A protein surface that mixes greasy side chains with charged ones poses an awkward chemical problem: a binder has to shield the first kind from water without stranding the second. The site here, a stretch of helix and loop on a terminase small subunit from a Rhodospirillaceae bacterium, was such a surface, and the binder was a nanobody. Every structure and binding outcome below was computed, and none was measured.

Target sequence: MPTKDELTADINAMAVEITEALTLLKNDEDVELVDIEPRVRAAMEAVGDLAPDDAVEMRPLLVSLLEKMEEFSLILQDKINEINTEEDNARKEESDENN

Starting nanobody: QVQLQESGGGLVMTGGSLRLSCAVSGRTNDVLAMAWFRQAPGKEREFVSGMYTLFDVIYSADSVKDRFTISRDKTKNTVYLQMNSLKPEDTAVYYCAAGPRISAYSYREPDGYDYWGQGTQVTVSS

Predicted starting complex, target first:
């Protein structure tokens, strides 16, 4: 069972990884995130297993991590939607030319 | 190393439905992106639908987004493509693809994915 200090280090490391991933995503670069989903799930479970006072102390760190992950998801979705729209418009213009 | 095995293809009438499955094995922790592509005779492989396993972010080509739904079963390491209201133009070999990258600009490109299945034939007749 990880200690509070080990959990803090793990959560902070993941936060750094997501922050770097957000920067890459905003710059239209490829993103690789190694095992991030299972690591986040494991951290959430481990915080829940801590003594109550420690769990309360750790909650803001976990919330901050989850907020960064949500931001990543929303920006990714927005960029995918932009590209879908651009490709669909190009395809439609080609179809109209054949008429 | 990741291995993908498609199944569920076949012959179906216009308006019918099929569900494709893609079993994922090997180093599945390396997989962040999953997608379905298809290739009709004489055409290039084209993107159909995909998802990122992080947050289950789903994306589909506009031509199929009202009719096709991608999903996954984490406990079975299996990705599905539910195809409804099938049309003759959906006839193609359908491929499952996977990779370790999230890329908003290359998710529609075959080069965005490292691992591929052998394909399963879907034929939609009039």
């Amino acid at each position: 069972m990880p200690t509070k200090d080990e959990l803090t280090a793990d959560i902070n490391a993941m936060a750094v990884e997501i922050t770097e991933a957000l920067t890459l995503l905003k710059n239209d670069e490829d993103v690789e995130l190694v095992d991030i989903e299972p690591r986040v799930r494991a951290a959430m479970e481990a915080v829940g297993d801590l003594a109550p006072d420690d769990a309360v102390e750790m909650r803001p760190l976990l919330v901050s991590l989850l907020e960064k992950m949500e931001e990543f998801s929303l920006i990714l979705q927005d960029k995918i939607n932009e590209i879908n729209t651009e490709e669909d418009n190009a395809r439609k213009e080609e179809s109209d030319e054949n008429n | 190393q990741v291995q993908l095995q498609e199944s569920g293809g076949g012959l179906v009438m216009t308006g019918g439905s099929l569900r494709l499955s893609c079993a994922v094995s090997g180093r599945t922790n390396d997989v962040l992106a999953m997608a379905w592509f298809r290739q009709a005779p004489g055409k290039e492989r084209e993107f159909v639908s995909g998802m990122y396993t992080l947050f289950d972010v789903i994306y589909s080509a506009d031509s199929v987004k009202d009719r096709f739904t991608i999903s996954r079963d984490k406990t079975k390491n299996t990705v599905y493509l539910q195809m409804n209201s099938l049309k003759p133009e959906d006839t193609a070999v359908y491929y499952c693809a996977a990779g370790p990258r999230i890329s908003a600009y290359s998710y529609r490109e075959p080069d965005g994915y490292d691992y591929w299945g052998q394909g399963t034939q879907v034929t939609v007749s009039s």

Residues are numbered sequentially along each chain, not by an antibody scheme. Each trial mutated the best nanobody so far, called the baseline, and was compared with it. The first baseline was the starting design, which could not be placed on the target with confidence.

Trial 1 changed tyrosine 107 to aspartate in CDR3, the third binding loop. In this variant, the predicted hold on the target was weaker. An aromatic ring had given way to a short acid, but neither version had a reliable pose to explain the loss.

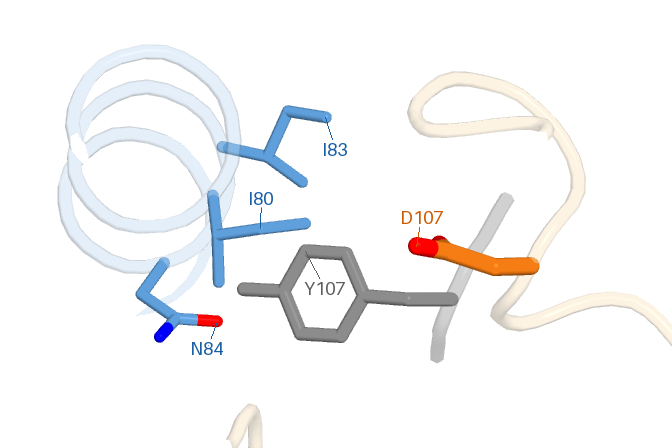
Tyrosine 107 to aspartate beside target Ile80, Ile83 and Asn84, with the old side chain gray, the new one orange and target residues blue. Here and below, any dashes link polar atoms that lie close in one sampled model; the discussion ignores those that don't recur across predictions.

Trial 2 changed asparagine 29 to threonine and leucine 32 to phenylalanine in CDR1, plus phenylalanine 55 to tyrosine in CDR2. According to the model, the set decreased binding. These fairly conservative swaps left the placement uncertain, and they were dropped.

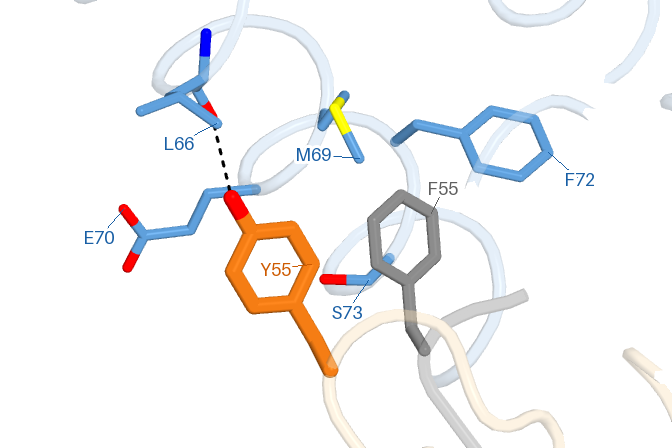
Phenylalanine 55 to tyrosine, with target Met69, Phe72 and Ser73.

Trial 3 combined phenylalanine 55 to glutamate with two CDR3 mutations, arginine 101 to leucine and serine 103 to glutamate. Basically, this pushed predicted binding downward. The loops became more negative, which might be unwelcome on an acidic target, though there was no dependable pose to support that idea.

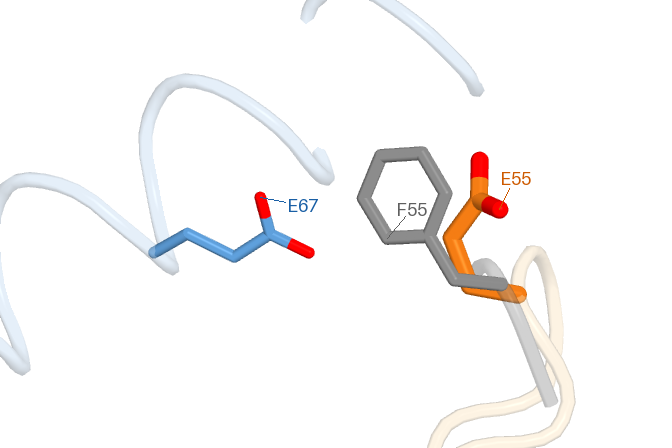
Phenylalanine 55 to glutamate near target Glu67, with the old binder laid onto the new pose.

Trial 4 changed leucine 54 to tryptophan in CDR2, and isoleucine 102 to tyrosine and arginine 108 to alanine in CDR3. In this binder, the mutations reduced modelled binding. Adding bulky rings and removing a charge left the docking unresolved.

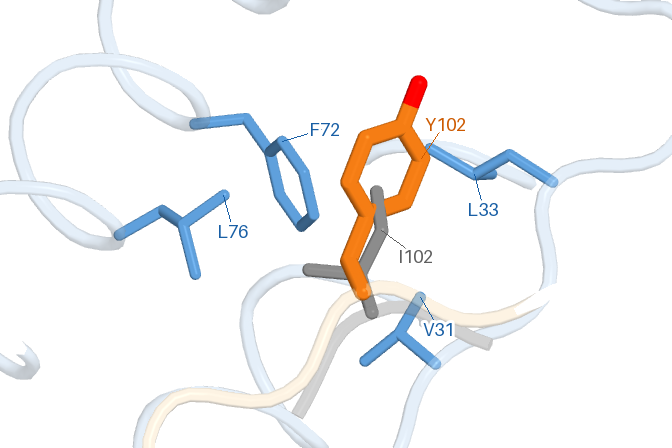
Isoleucine 102 to tyrosine, with target Val31, Leu33, Phe72 and Leu76.

Trial 5 changed only isoleucine 102 to leucine. The predicted affinity trailed the baseline's. The two residues differ just in where they branch, so shape may have mattered, but again no trustworthy contacts were available.

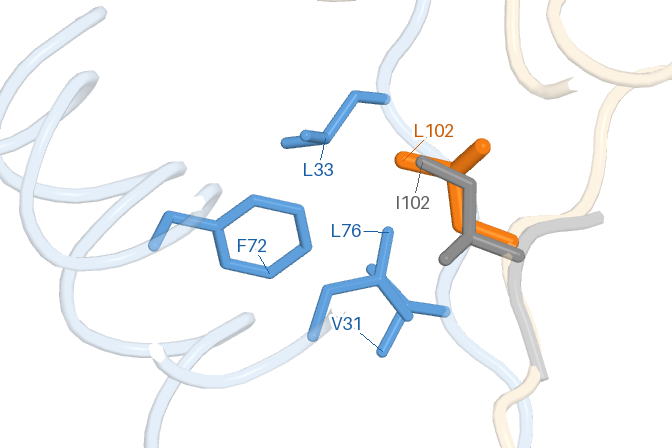
Isoleucine 102 to leucine, with target Val31, Leu33, Phe72 and Leu76.

Trial 6 changed leucine 32 to isoleucine, valine 57 to isoleucine in CDR2, arginine 101 to serine and serine 103 to isoleucine. This variant's computed hold was weaker. Greasier loops did not settle the pose, and the starting design remained the baseline.

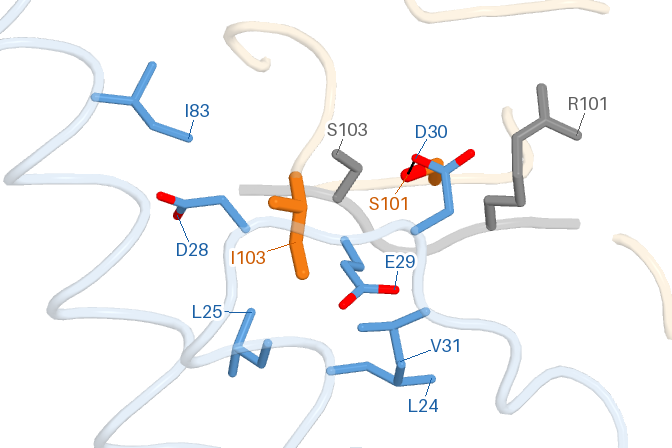
Arginine 101 to serine and serine 103 to isoleucine, with target Leu25, Asp28, Asp30 and Val31.

Trial 7 paired asparagine 29 to serine with alanine 104 to valine in CDR3. According to the model, the pair increased binding, and a confident pose emerged. The nanobody's Val104 rested against the target's Ile80 and Ile83, while its Ser29 only grazed the target's Asp35. Valine's extra methyl groups plausibly suited that nonpolar helix face, although neither mutation was tested alone. Both were kept.

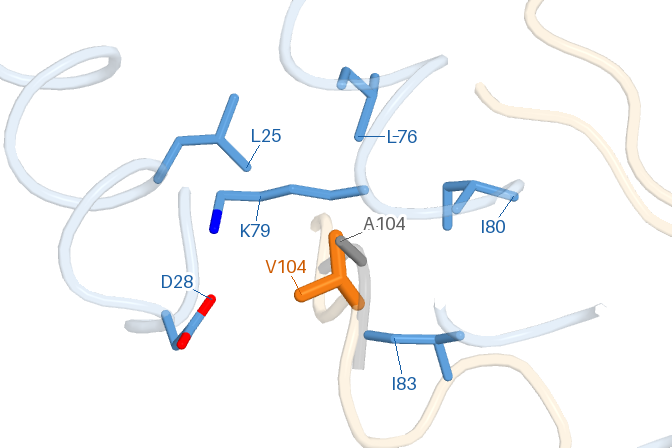
Alanine 104 to valine, with target Leu76, Lys79, Ile80 and Ile83.

Trial 8 changed tyrosine 107 to arginine. This pushed predicted binding upward. Tyrosine had lain against the target's Ile80 and hydrogen-bonded to its Asn84. Arginine gave up the packing, kept the hydrogen bond and added a salt bridge to the target's Glu87. Elsewhere, the binder's Ser29 settled against target Asp35, and its Arg108 stopped packing on Glu87. A long, positive side chain seemed to suit this acidic end of the helix, consistent with aspartate's poor showing earlier. Arg107 joined the baseline.

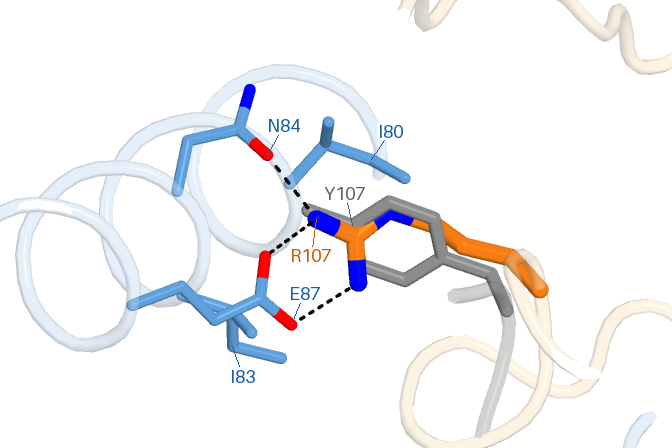
Tyrosine 107 to arginine, with target Ile80, Ile83, Asn84 and Glu87.

Trial 9 changed leucine 54 to isoleucine and tyrosine 59 to arginine in CDR2, along with valine 104 to glycine. Together they sharply reduced modelled binding, and the pose became unreliable. All three original residues had made nonpolar contacts: Leu54 with the target's Ile36 and Phe72, Tyr59 with its Ile80, and Val104 with its Ile83. Reshaping one, charging another and stripping the third probably disturbed too much packing at once.

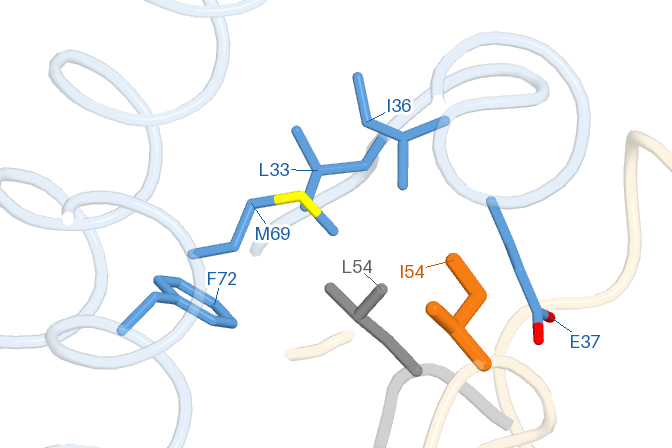
Leucine 54 to isoleucine near target Leu33, Ile36 and Phe72, with the variant laid onto the earlier design's pose.

Trial 10 changed valine 57 to isoleucine, plus tyrosine 105 to lysine and arginine 108 to lysine in CDR3. The expected affinity exceeded the baseline's, and all three were carried forward. Ile57 kept valine's contact with target Leu76 but not Gln77, and Lys105 kept tyrosine's contact with target Asp28 but not Ile83. Lys108 preserved the salt bridge to target Glu87, losing a hydrogen bond to Asn84 but also an uncomfortable approach to the target's positive Arg91. The binder's Arg107 now leaned on Ile83, while its Ser29 eased off Asp35. Relief of charge repulsion may have helped, but the contacts explained the gain only partly.

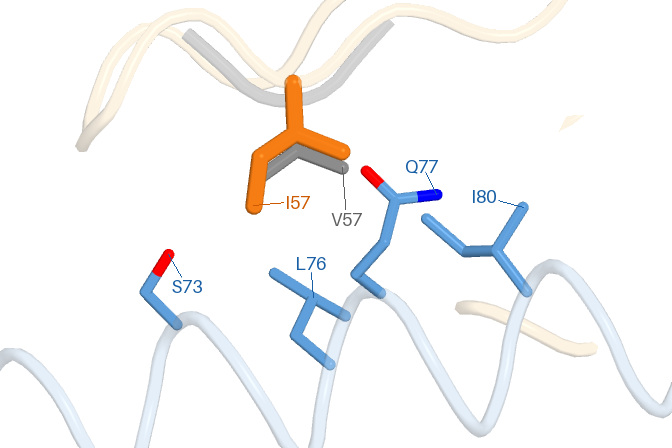
Valine 57 to isoleucine, with target Ser73, Leu76, Gln77 and Ile80.

Trial 11 changed leucine 32 to arginine and, in CDR2, tyrosine 52 to phenylalanine and phenylalanine 55 to methionine. This variant's predicted hold was far weaker. Arg32 traded packing on the target's Glu32 and Leu33 for a hydrogen bond to the Leu33 backbone and a salt bridge to Glu37. Phe52 still covered target Leu76 and Ile80, while Met55 kept target Ser73 but lost Met69. The binder's Arg101 gained a salt bridge to target Asp30, but its Lys74 lost one to Glu37 and its Leu54 left target Ile36. The new charge pairs apparently could not make up for what was lost, and the set was discarded.

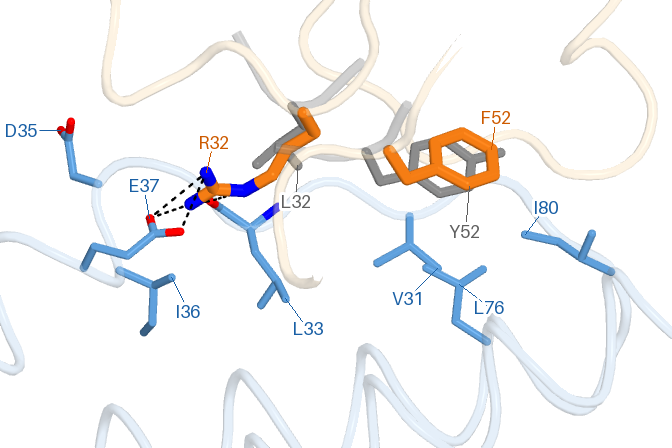
Leucine 32 to arginine and tyrosine 52 to phenylalanine, with target Leu33, Glu37, Leu76 and Ile80.

Trial 12 changed isoleucine 58 to threonine in CDR2. According to the model, binding was essentially unaffected. Neither side chain made lasting contact with the target, and the baseline stood.

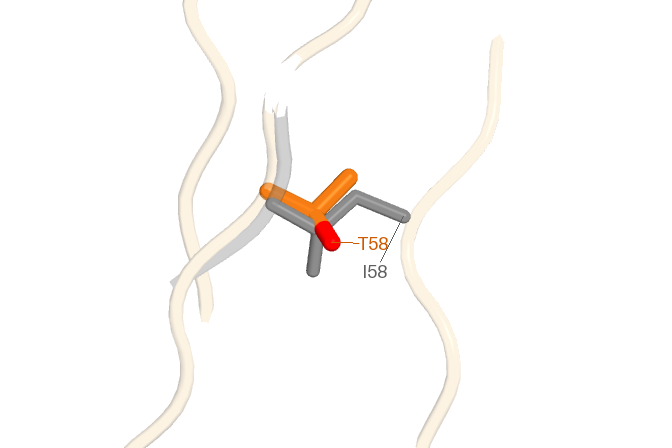
Isoleucine 58 to threonine, with no target residue close enough to draw.

Trial 13 changed aspartate 30 to serine in CDR1, aspartate 56 to glycine in CDR2, and proline 100 to lysine and serine 106 to arginine in CDR3. Basically, the four pushed predicted binding upward. The binder's Asp30 had sat near the target's like-charged Asp35, which serine merely brushed. Lys100, like the proline, skimmed target Val31 and Glu32, and positions 56 and 106 had no persistent contact before or after. Every mutation made the binder more positive, so a better overall charge match was a reasonable inference. All four were kept.

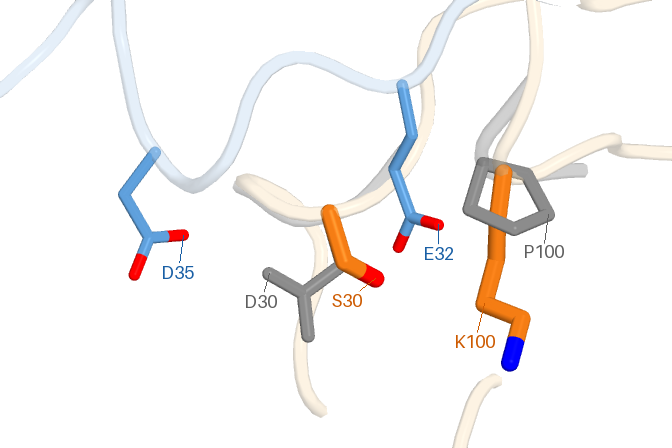
Proline 100 to lysine and aspartate 30 to serine, with target Glu32 and Asp35.

Trial 14 combined leucine 32 to asparagine with isoleucine 58 to threonine. The pair did not appreciably alter modelled binding. Asn32 exchanged leucine's packing on target Glu32 and Leu33 for a hydrogen bond to the Leu33 backbone, and Thr58 stayed clear of the target. The binder's Ser29 gained a backbone hydrogen bond with target Asp35, while its Lys105 left target Asp28. It looked like an even trade and was not adopted.

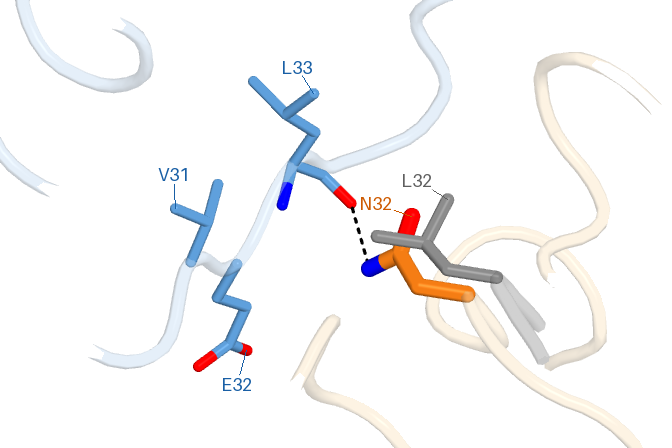
Leucine 32 to asparagine, with target Val31, Glu32 and Leu33.

Trial 15 changed tyrosine 52 to arginine. The predicted affinity trailed the baseline's by a wide margin, and the nanobody could no longer be placed confidently. The ring had covered the target's Leu76 and Ile80, which offer a charged group no partner. This single mutation made a good case that position 52 needed to pack against nonpolar surface.

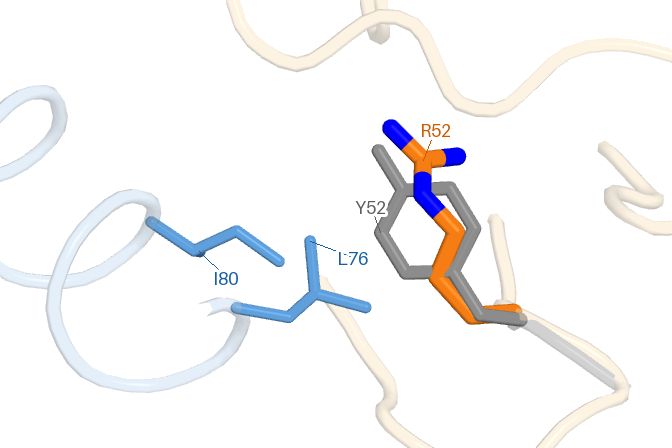
Tyrosine 52 to arginine, with target Leu76 and Ile80.

Trial 16 repeated leucine 32 to asparagine and isoleucine 58 to threonine, adding glutamate 109 to aspartate in CDR3. The computed hold was about unchanged. The contacts shifted as in trial 14, except that the binder's Ser29 also lost its earlier hydrogen bond to target Asp35. Neither acid at position 109 engaged the target, and the baseline stayed.

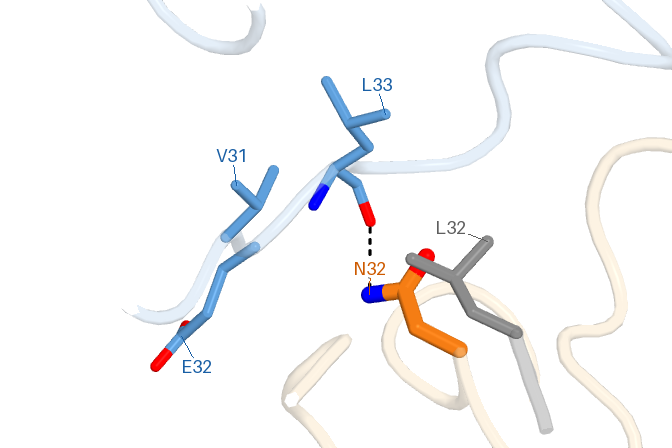
Leucine 32 to asparagine, with target Val31, Glu32 and Leu33.

Trial 17 again took leucine 32 to asparagine and isoleucine 58 to threonine, adding threonine 53 to tryptophan in CDR2. According to the model, this increased binding, and all three were kept. Asn32 once more bonded to the target's Leu33 backbone. Trp53 and Thr58, at positions previously out of contact, just reached target Glu37 and Ile80 respectively. The binder's Phe55 gained packing on Leu33, and its Lys105 left target Asp28. Since the other two mutations had been neutral together, tryptophan made the difference in this background, perhaps by repositioning the loop, as its own contact was slight.

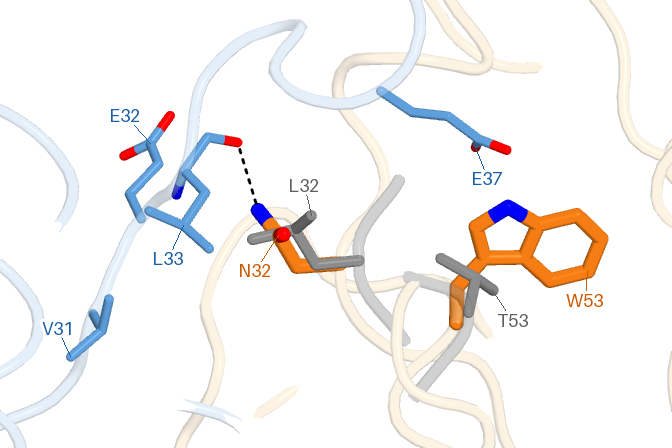
Leucine 32 to asparagine and threonine 53 to tryptophan, with target Glu32, Leu33 and Glu37.

Trial 18 changed leucine 54 to phenylalanine, serine 103 to glycine and arginine 107 to serine. This pushed predicted binding downward. Phe54 added target Met69 to leucine's contacts with Ile36 and Glu37. However, Gly103 lost serine's hydrogen bond to target Asp30, and Ser107, only brushing target Ile80, surrendered arginine's contacts with Ile83, Asn84 and Glu87. The binder's Tyr59, Arg72 and Arg101 picked up contacts with target Ile80, Glu37 and Glu32 respectively, but the CDR3 losses probably outweighed them.

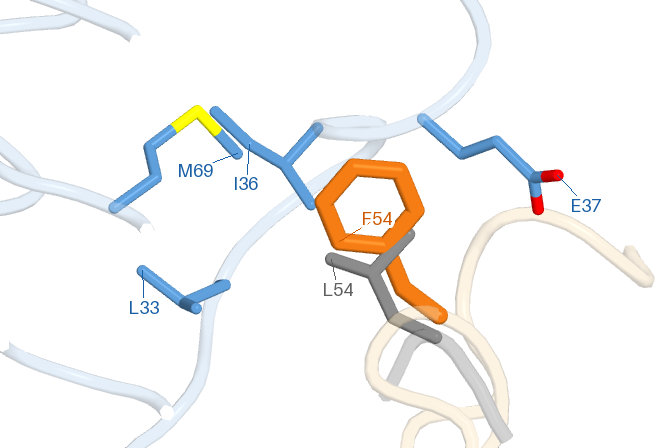
Leucine 54 to phenylalanine, with target Leu33, Ile36, Glu37 and Met69.

The best design overall came from trial 17 and carried the mutations of trials 7, 8, 10, 13 and 17. It had a confident modelled interface and was predicted to bind far better than the start.

Final nanobody: QVQLQESGGGLVMTGGSLRLSCAVSGRTSSVNAMAWFRQAPGKEREFVSGMYWLFGITYSADSVKDRFTISRDKTKNTVYLQMNSLKPEDTAVYYCAAGKRISVKRRKEPDGYDYWGQGTQVTVSS

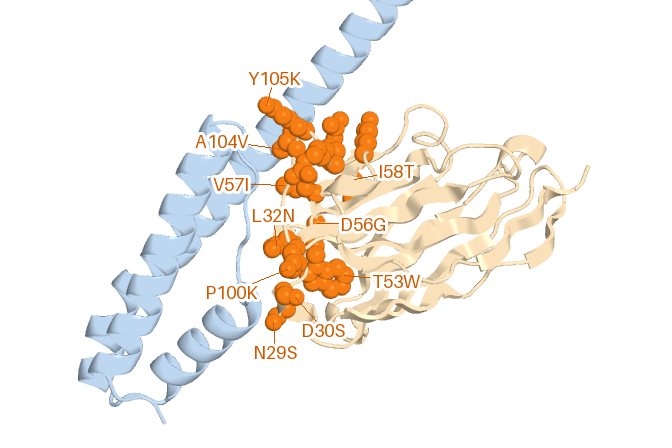
The whole final complex, with the target pale blue, the binder pale orange and side chains that differ from the start as orange spheres.

For this target, the predictions favored a nonpolar center with a positive rim. In the center, the binder's Tyr52 covered target Leu76 and Ile80, Val104 met Ile80 and Ile83, and Ile102 met Phe72 and Leu76 while bonding to the Val31 backbone. The binder's Leu54, Phe55 and Ile57 extended that cover across target Leu33, Ile36, Ser73 and Gln77. These positions appeared to want aromatic or branched nonpolar side chains, and a bulky tryptophan was favored next door at 53.

At the rim, the models favored long, basic side chains: the binder's Arg107 and Lys108 at target Glu87, Arg101 and Arg106 at target Asp30, and framework Lys74 at target Glu37. The binder's framework Asp62 paired with target Arg91, though it also lay near the like-charged Asp88. Small polar residues at binder positions 29, 32 and 103 supplied hydrogen bonds to target Asp35, the Leu33 backbone and Asp30 respectively.

The predictions argued most clearly against a charge at binder position 52. More tentatively, they disfavored acids facing the target's acids, shrinking the side chains at 104 or 107, and trading central packing for extra salt bridges.